The target is a bacterial GIY-YIG domain-containing protein, whose residues appear here without a prefix: MGKKIKRRDNYFVYIVKCPNNFFYTGYTSNLAKRIKRHNSGHGAKYLRGKLPVKLVFAKQYRNYKNALIEERRVKKLTRREKKRMILAYKKKKIN

The starting binder is an antibody Fv, numbered sequentially along its heavy (H:) and light (L:) chains: VH: EVQLVESGAEVKKPGASVKVSCKASGYTFTDYIIHWVRQAPGQRLEWMGWIYTGSGTTKYSQKFQDRVTITRDTSASTAYMELSSLRSEDTAIYYCARNEWVFFYSANIIFDETKIYWGQGTLVTVSS VL: QSALTQPASVSGSPGQSITISCTGTSSDVEDSDDVSWFQQHPGKAPKLMLYDVYFRPSGVSSRFSGSKSGNTASLTISGLQAEDEADYYCSSSEFFGLGVFGGGTKLTVL

Here is the predicted structure of the unmutated complex.
């Protein structure tokens, strides 16, 4: 099969935190635009009634397929596992 | 430049209500949360609640939930806090505050920063 | 219905390090990364010194640092200076750095 999807340099798997401390995992090519769209109420249906959201994790991928695989994996993580992953990324900013 | 300008000082009797306004400028009003925080003379800071101005969704502290109502008028870029059934213990400076969370992304690491913008405070005096 | 406990006062001499503690429940501290610290000088609005336990906003001196262990978050001020004399509040953040406040700690610089 030939390539059907245009290659991009910026594919992000991300987690946002809701006011009631729920997490939502998503995928986007533009973090800022996606978060703004969520907070305007025109994003994910799951987030209705849970706005506004705060971006707490993002990881960039150059390969679309790898980003999609990772997004699916992260969505299945428990809340505790997501919290560990978020903390590890936040601590890397200290170093 | 982000600014929050609160209404003037109020003198009230016990049992009355007060409504403090917080007029916002320098940003898109509907994109952010506004918090209300008070401080009685010589006392600790007390968080009262927040409003998401885009939807009007509110959350109140348990202490104040029966007496506080937080609203907004998007056409006036103004948030309001109304406290009812006033007591002498409600004498305090009432602050509105808008926080901003910004992020940037480099080398697979999120970098973020929080900023908080405060109103000048509104003194509400409750005396018999 | 959280209560955050801080010591009423702490003191130190110029150049020393001091630590202010903030103890709450597991939902306030151990299970949450949303603890903030505020500095307040008399007659002024509070200033955010730390957010998310560890992180300084731009313009806050690296002399201010944060940590947590179990249900206790801590603010450490190194190289203590006269202008550090103020009231310090922790907050278990409801969202974006504000929420339930501790009782406050008066820092005296001797």
């Amino acid at each position: 099969m030939g390539k059907k999807i245009k290659r991009r340099d910026n594919y992000f798997v991300y987690i946002v935190k809701c006011p009631n401390n729920f997490f939502y995992t998503g995928y986007t090519s533009n973090l800022a635009k996606r978060i703004k769209r969520h907070n305007s109420g025109h994003g994910a249906k799951y987030l209705r009634g849970k706005l506004p959201v705060k971006l707490v994790f993002a990881k960039q991928y150059r390969n679309y397929k790898n980003a999609l695989i990772e997004e699916r994996r992260v969505k299945k993580l428990t809340r505790r596992e997501k919290k560990r992953m978020i903390l590890a990324y936040k601590k890397k900013k200290i170093n | 430049e982000v600014q929050l300008v609160e209404s003037g000082a109020e003198v009230k009797k016990p049992g009355a209500s007060v409504k403090v306004s917080c007029k916002a400028s320098g940003y898109t009003f509907t994109d952010y949360i506004i918090h209300w925080v008070r401080q009685a003379p010589g006392q600790r800071l007390e968080w009262m609640g927040w409003i998401y101005t885009g939807s009007g969704t509110t959350k109140y502290s348990q202490k104040f939930q029966d007496r506080v109502t937080i609203t907004r008028d998007t056409s006036a870029s103004t948030a309001y806090m109304e406290l009812s059934s006033l007591r002498s213990e409600d004498t305090a400076i009432y602050y509105c505050a808008r926080n901003e969370w910004v992020f940037f992304y480099s080398a697979n690491i999120i970098f973020d920063e929080t900023k908080i913008y405060w109103g000048q405070g509104t003194l509400v005096t409750v005396s018999s | 219905q959280s209560a955050l406990t801080q010591p009423a006062s702490v003191s130190g001499s110029p150049g020393q390090s001091i630590t202010i503690s903030c103890t709450g429940t597991s939902s306030d501290v151990e299970d949450s990364d949303d603890v903030s610290w505020f500095q307040q000088h008399p007659g002024k609005a509070p200033k955010l010194m730390l957010y998310d336990v560890y992180f300084r906003p731009s313009g806050v001196s690296s002399r201010f640092s944060g940590s947590k262990s179990g249900n206790t978050a801590s603010l450490t001020i190194s190289g203590l200076q006269a202008e550090d004399e103020a009231d310090y509040y922790c907050s278990s953040s409801e969202f974006f750095g504000l929420g339930v406040f501790g009782g406050g700690t008066k820092l005296t610089v001797l």

All structures and binding changes here are computed predictions, not measurements.

## Step 1: H:Asn99Glu + L:Glu94Thr

The binder with H:Asn99Glu + L:Glu94Thr is predicted to outbind the starting design. In CDR-L3, L:Glu94 only grazes Pro19, whereas the shorter, neutral threonine hydrogen-bonds to Asn21 and, through its backbone, to Lys17. H:99, in CDR-H3, makes no lasting target contact as either residue. Elsewhere H:Trp101 trades Leu55 for Pro52 and Val53, and H:Phe103 gains Ile35.

The new hydrogen bonds are a plausible explanation, but neither mutation is tested alone. Both enter the baseline, the best design so far.

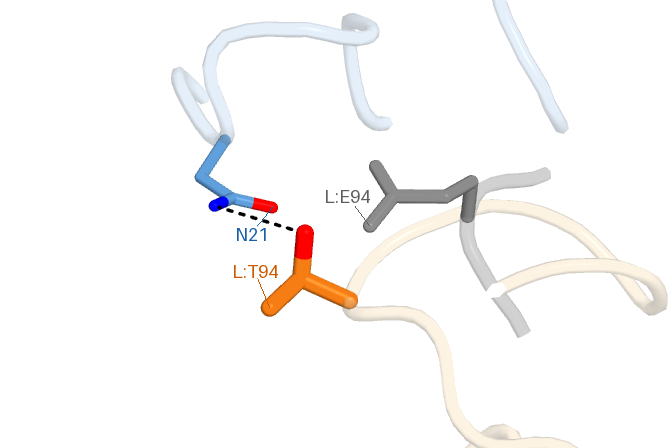
L:Glu94Thr near Asn21, with the old binder laid onto the new pose, the old side chain gray, the new one orange and the target blue. Dashes in these pictures mark polar contacts in a single prediction; the discussion ignores those that don't recur across predictions.

## Step 2: H:Asp112Thr

H:Asp112Thr should come out ahead of the baseline in predicted binding. This CDR-H3 residue gives up a salt bridge with Lys93 and instead hydrogen-bonds to the backbone of Leu55. The pose shifts: H:Phe104 reaches Ile94, H:Ile109 meets Phe57, and H:Asn108 pairs backbones with Gln60, while H:Ile33 leaves Pro52 and H:Tyr52 leaves Leu51.

Exposed salt bridges often contribute little because water competes for both charges, and a neutral threonine may be easier to settle against the target's strand. The mutation is kept.

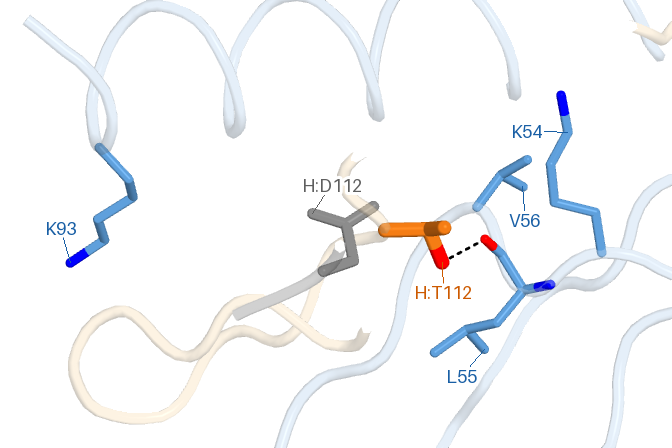
H:Asp112Thr with target residues Lys54, Leu55, Val56 and Lys93.

## Step 3: H:Phe103Ile

For the H:Phe103Ile variant, predicted binding deteriorates. The CDR-H3 phenylalanine lies against Leu31 and Ala32 of a helix and Leu55 of a strand. Isoleucine holds Ala32 and Leu55 but loses Leu31, and the pose shifts, undoing the H:Phe104, H:Asn108 and H:Ile109 contacts just gained.

Hydrophobicity alone seems insufficient here, as the smaller, branched side chain probably cannot span the patch like a flat ring. H:Phe103 stays.

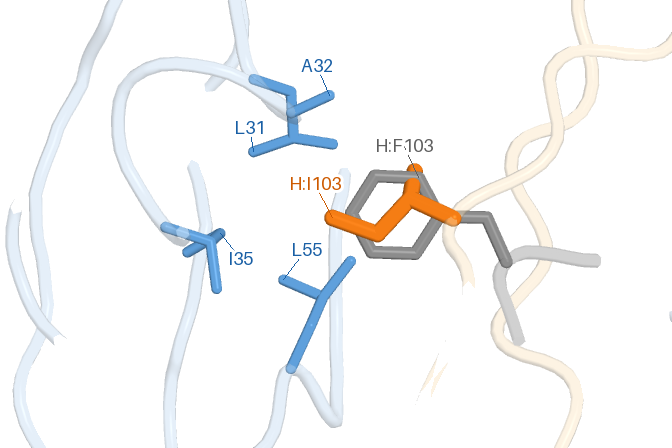
H:Phe103Ile with Leu31, Ala32, Ile35 and Leu55 of the target.

## Step 4: H:Asp31Asn

For H:Asp31Asn, the model reports essentially unaltered binding. The CDR-H1 aspartate has no stable partner on the target, and asparagine only brushes Asn39. A swap between similarly sized residues at the rim probably leaves little to gain or lose. The baseline is unchanged.

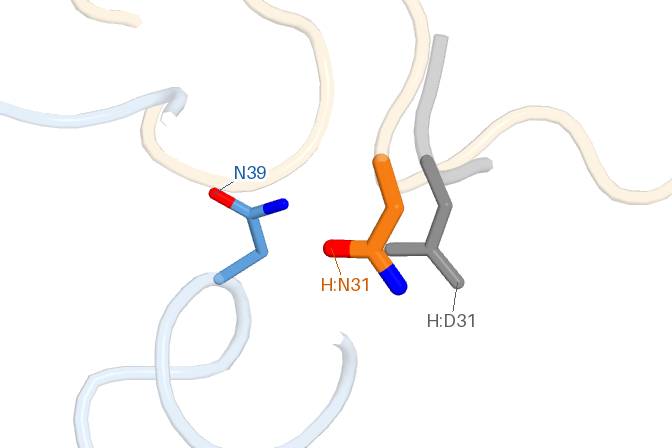
H:Asp31Asn beside the target's Asn39.

## Step 5: L:Tyr54Trp

With L:Tyr54Trp, the modelled complex is about as tight as the baseline's. Either aromatic residue at this CDR-L2 position rests on Leu87 and Lys91. The neighboring L:Phe55 loses Lys91, while H:Ile33 regains Pro52. The larger ring finds no new partner, which may be why it brings no advantage, and it is not adopted.

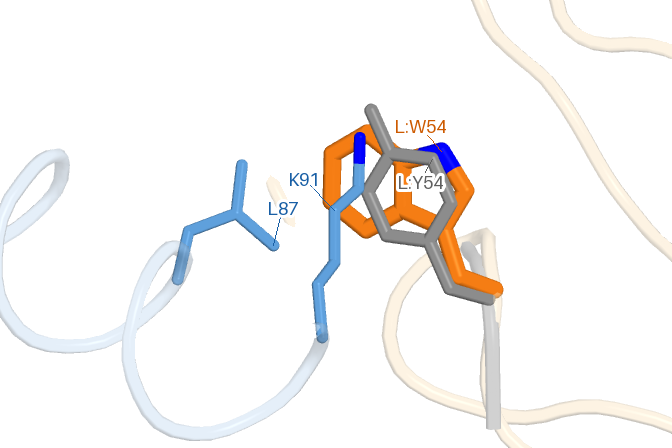
L:Tyr54Trp with target residues Leu87 and Lys91.

## Step 6: H:Phe103Tyr

H:Phe103Tyr is predicted to make the binder less sticky toward the target. Tyrosine keeps Leu55, hydrogen-bonds to its backbone and touches Ile35, but it leaves Leu31 and Ala32. H:Phe104 and H:Ile109 also lose contacts.

The hydroxyl may draw the ring away from its nonpolar seat, at a cost the hydrogen bond does not repay. Both this mutation and isoleucine lose Leu31, suggesting that this contact matters. Phenylalanine is retained.

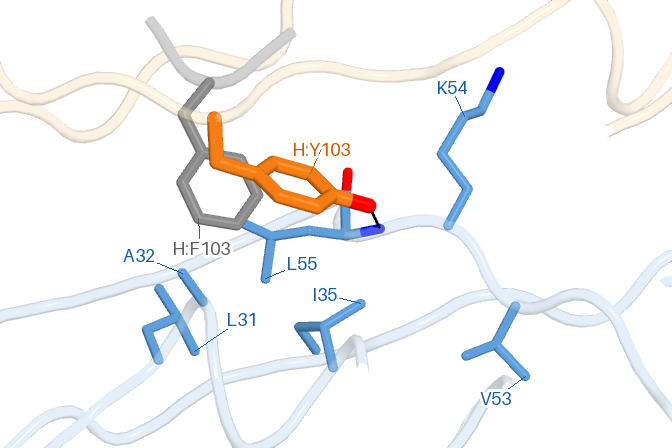
H:Phe103Tyr among target residues including Leu31, Ala32, Ile35 and Leu55.

## Step 7: L:Phe55Lys

The binder with L:Phe55Lys is expected to underperform the baseline. In CDR-L2, the phenylalanine covers Leu87, Lys90, Lys91 and Ile94. Lysine makes none of these contacts and places its positive charge close to the target's Lys93, and the pose shifts.

A ring can lie along the hydrocarbon stems of lysines, whereas another lysine tends to repel their tips. Lost packing and repulsion probably both contribute, and the mutation is dropped.

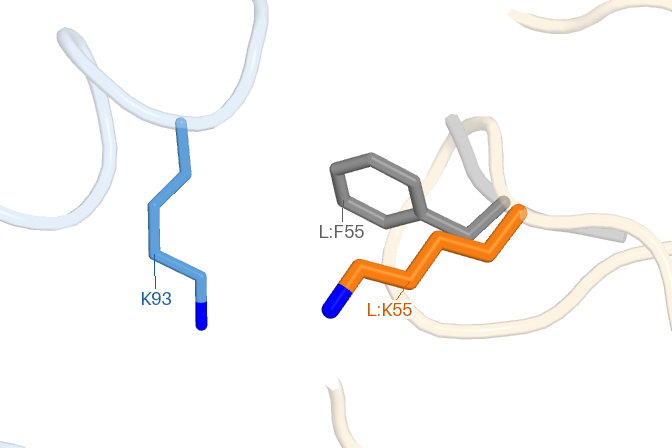
L:Phe55Lys near the target's Lys93, with the old binder laid onto the new pose.

## Step 8: H:Phe111Glu

H:Phe111Glu should fall far behind the baseline in predicted binding. This CDR-H3 phenylalanine nestles against Tyr89, Lys90, Lys93 and Ile94, near the target's C-terminus. Glutamate keeps no persistent contact at all, and the pose shifts.

An acid might look well suited to so many lysines, yet no salt bridge forms. The site appears to need a broad nonpolar surface much more than an opposite charge. H:Phe111 stays.

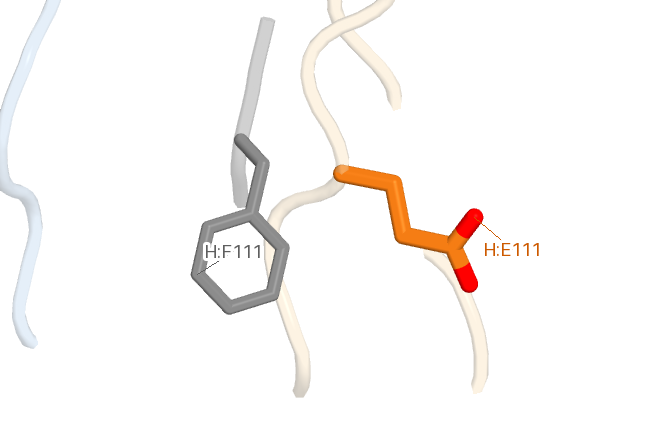
H:Phe111Glu, with the old binder laid onto the new pose and no target residue close enough to draw.

## Step 9: H:Ile110Met + H:Phe111Arg

For the H:Ile110Met + H:Phe111Arg variant, modelled binding weakens. H:Ile110 sits against Phe12, Leu31 and Ala58 and pairs its backbone with that of Ala58. Methionine keeps Leu31, adds Leu55 and makes a backbone hydrogen bond to Tyr89, but loses Phe12 and Ala58. Arginine touches Lys93 and hydrogen-bonds to the Lys90 backbone, giving up the ring's contacts with Tyr89 and Ile94. In the shifted pose, H:Phe103 also loses Leu31.

Two flexible side chains may fit less snugly than those they replace, though the loss cannot be assigned to either one. Neither is kept.

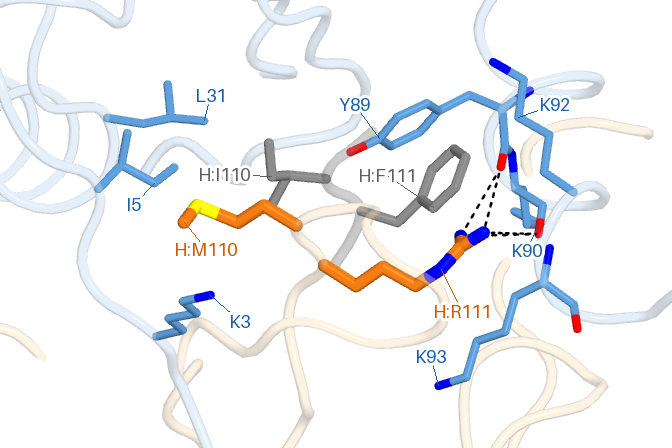
H:Ile110Met + H:Phe111Arg with target residues including Leu31, Tyr89, Lys90 and Lys93.

## Step 10: H:Ile110Pro + H:Phe111Tyr

For H:Ile110Pro + H:Phe111Tyr, the model indicates little change in binding. Proline preserves the contacts with Phe12, Leu31 and Ala58. Lacking an amide hydrogen, it no longer pairs with the Ala58 backbone, and its own backbone hydrogen-bonds to Tyr89 instead. Tyrosine holds Tyr89 and Lys93 and bonds to the Lys93 backbone, but loses Lys90 and Ile94 as the pose shifts.

A level result could mean two neutral mutations or two that cancel. The pair is not carried forward.

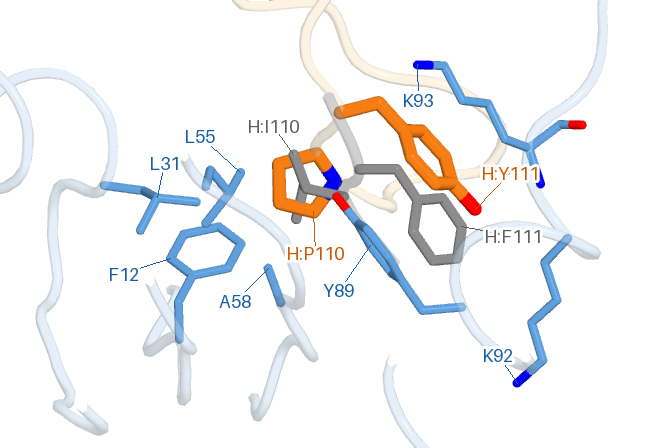
H:Ile110Pro + H:Phe111Tyr with target residues including Phe12, Leu31, Ala58, Tyr89 and Lys93.

## Step 11: H:Ile110Pro

With H:Ile110Pro alone, the complex is predicted to be tighter than the baseline's. Proline again keeps Phe12, Leu31 and Ala58 and exchanges the backbone bond to Ala58 for one to Tyr89. As the pose shifts, H:Ile33 returns to Pro52, H:Tyr52 returns to Leu51, and H:Phe103 gains Ile35. The H:Phe104, H:Asn108 and H:Ile109 contacts from step 2 disappear, as they do in several poorer variants, so their loss is no guide to the outcome.

Proline may stiffen CDR-H3 in a useful shape while still filling the nonpolar patch. The comparison with step 10 suggests that tyrosine at H:111 offsets this benefit. H:Ile110Pro joins the baseline.

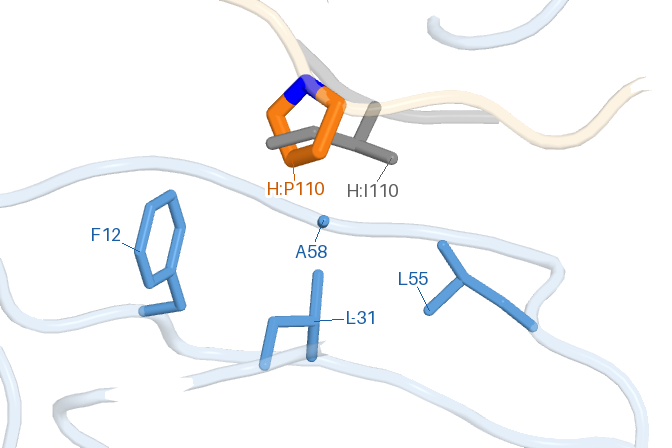
H:Ile110Pro with Phe12, Leu31, Leu55 and Ala58 of the target.

## Step 12: L:Phe95Met

L:Phe95Met leaves the binder about as sticky as before in the model. The CDR-L3 phenylalanine fits among Lys17, Cys18, Pro19, Pro52, Val53 and Lys54, with a backbone hydrogen bond to Lys54. Methionine preserves all of this except the Pro52 contact. The site seems to accept a large nonpolar side chain with or without a ring. The baseline keeps phenylalanine.

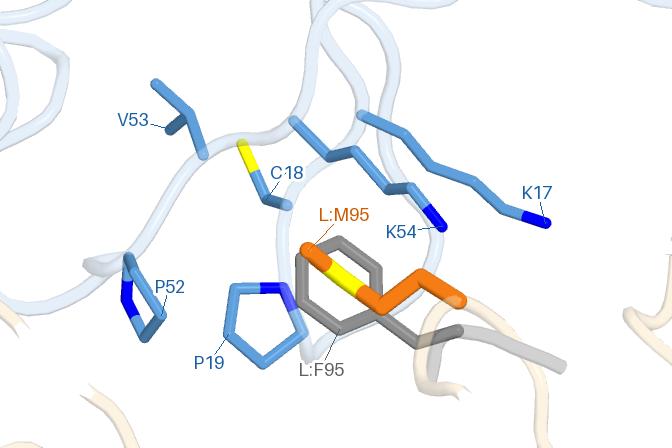
L:Phe95Met with target residues Lys17, Cys18, Pro19, Pro52, Val53 and Lys54.

## Step 13: H:Ala107Tyr

The binder with H:Ala107Tyr is predicted to roughly match the baseline. The CDR-H3 alanine has no regular contact with the target, while tyrosine reaches Ile94. This extra contact may be too peripheral to matter, since it lies at the target's tail. Alanine stays.

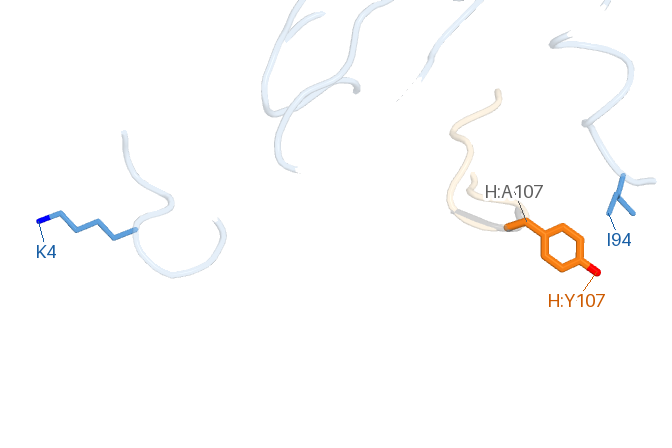
H:Ala107Tyr with the target's Lys4 and Ile94.

## Step 14: H:Trp101Asp

H:Trp101Asp should trail the baseline in computed binding. The CDR-H3 tryptophan lies against Pro52 and Lys54. Aspartate still touches Lys54, without a salt bridge, but loses Pro52. The framework residue L:Tyr51 also loses its packing and hydrogen bond with Lys93.

Aromatic rings stack well on proline, and a short acid probably cannot replace that surface even beside a lysine. H:Trp101 is retained.

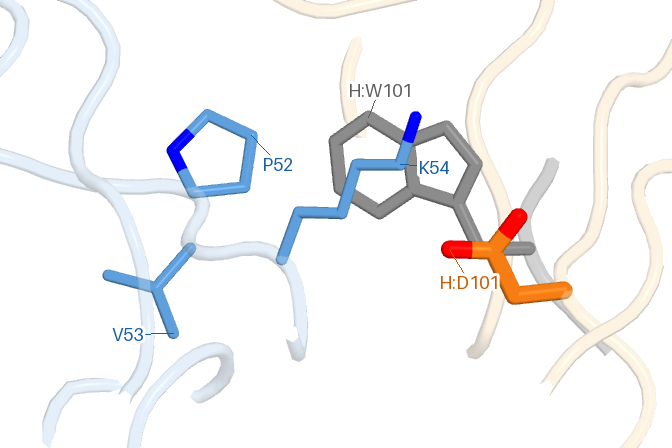
H:Trp101Asp with target residues Pro52, Val53 and Lys54.

## Step 15: H:Phe111Glu + L:Thr94Gln

For the H:Phe111Glu + L:Thr94Gln variant, predicted binding deteriorates sharply. In the current baseline H:Phe111 rests on Tyr89, Lys92 and Lys93, and glutamate retains only Lys93. Nearby, H:Phe104 and H:Thr112 lose their contacts with Lys93, and H:Ile109 loses Lys92. Glutamine at L:94 keeps the backbone hydrogen bond to Lys17.

H:Phe111Glu is the likelier cause, since it gives a similarly large predicted loss by itself in step 8. Neither mutation is kept.

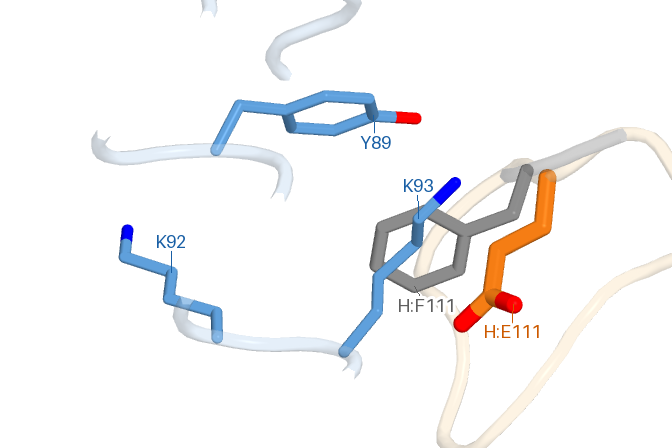
H:Phe111Glu with Tyr89, Lys92 and Lys93 of the target.

## What the target wants from a binder

The best design is the baseline from step 11, carrying H:Asn99Glu + H:Ile110Pro + H:Asp112Thr + L:Glu94Thr. It is predicted to bind far better than the start, with a confidently modelled interface.

Its sequence is: VH: EVQLVESGAEVKKPGASVKVSCKASGYTFTDYIIHWVRQAPGQRLEWMGWIYTGSGTTKYSQKFQDRVTITRDTSASTAYMELSSLRSEDTAIYYCAREEWVFFYSANIPFTETKIYWGQGTLVTVSS VL: QSALTQPASVSGSPGQSITISCTGTSSDVEDSDDVSWFQQHPGKAPKLMLYDVYFRPSGVSSRFSGSKSGNTASLTISGLQAEDEADYYCSSSTFFGLGVFGGGTKLTVL

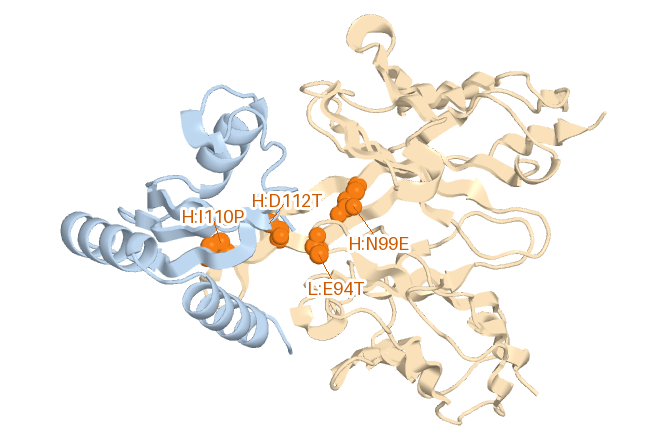
The whole final complex, with the target pale blue, the binder pale orange and the side chains that differ from the start as orange spheres.

The predictions favor nonpolar packing, much of it from CDR-H3, even though the target is rich in lysine. Phenylalanine is preferred at H:111, against Tyr89, Lys92 and Lys93, and at H:103, against Leu31, Ala32, Ile35 and Leu55. Proline suits H:110, over Phe12, Leu31 and Ala58, and tryptophan suits H:101, on Pro52 and Lys54. In the light chain, L:55 favors its phenylalanine beside Lys93, while L:95 takes phenylalanine or methionine near Pro19 and Lys54.

A small, neutral threonine is favored over aspartate at H:112. Threonine also appears at L:94, though its benefit cannot be separated from that of H:Glu99.

The predictions argue against replacing aromatic contacts with charges, whether acids at H:101 and H:111 or lysine at L:55, and against either isoleucine or tyrosine at H:103. Larger rings at L:54 and H:107, and removing the charge at H:31, bring no predicted gain.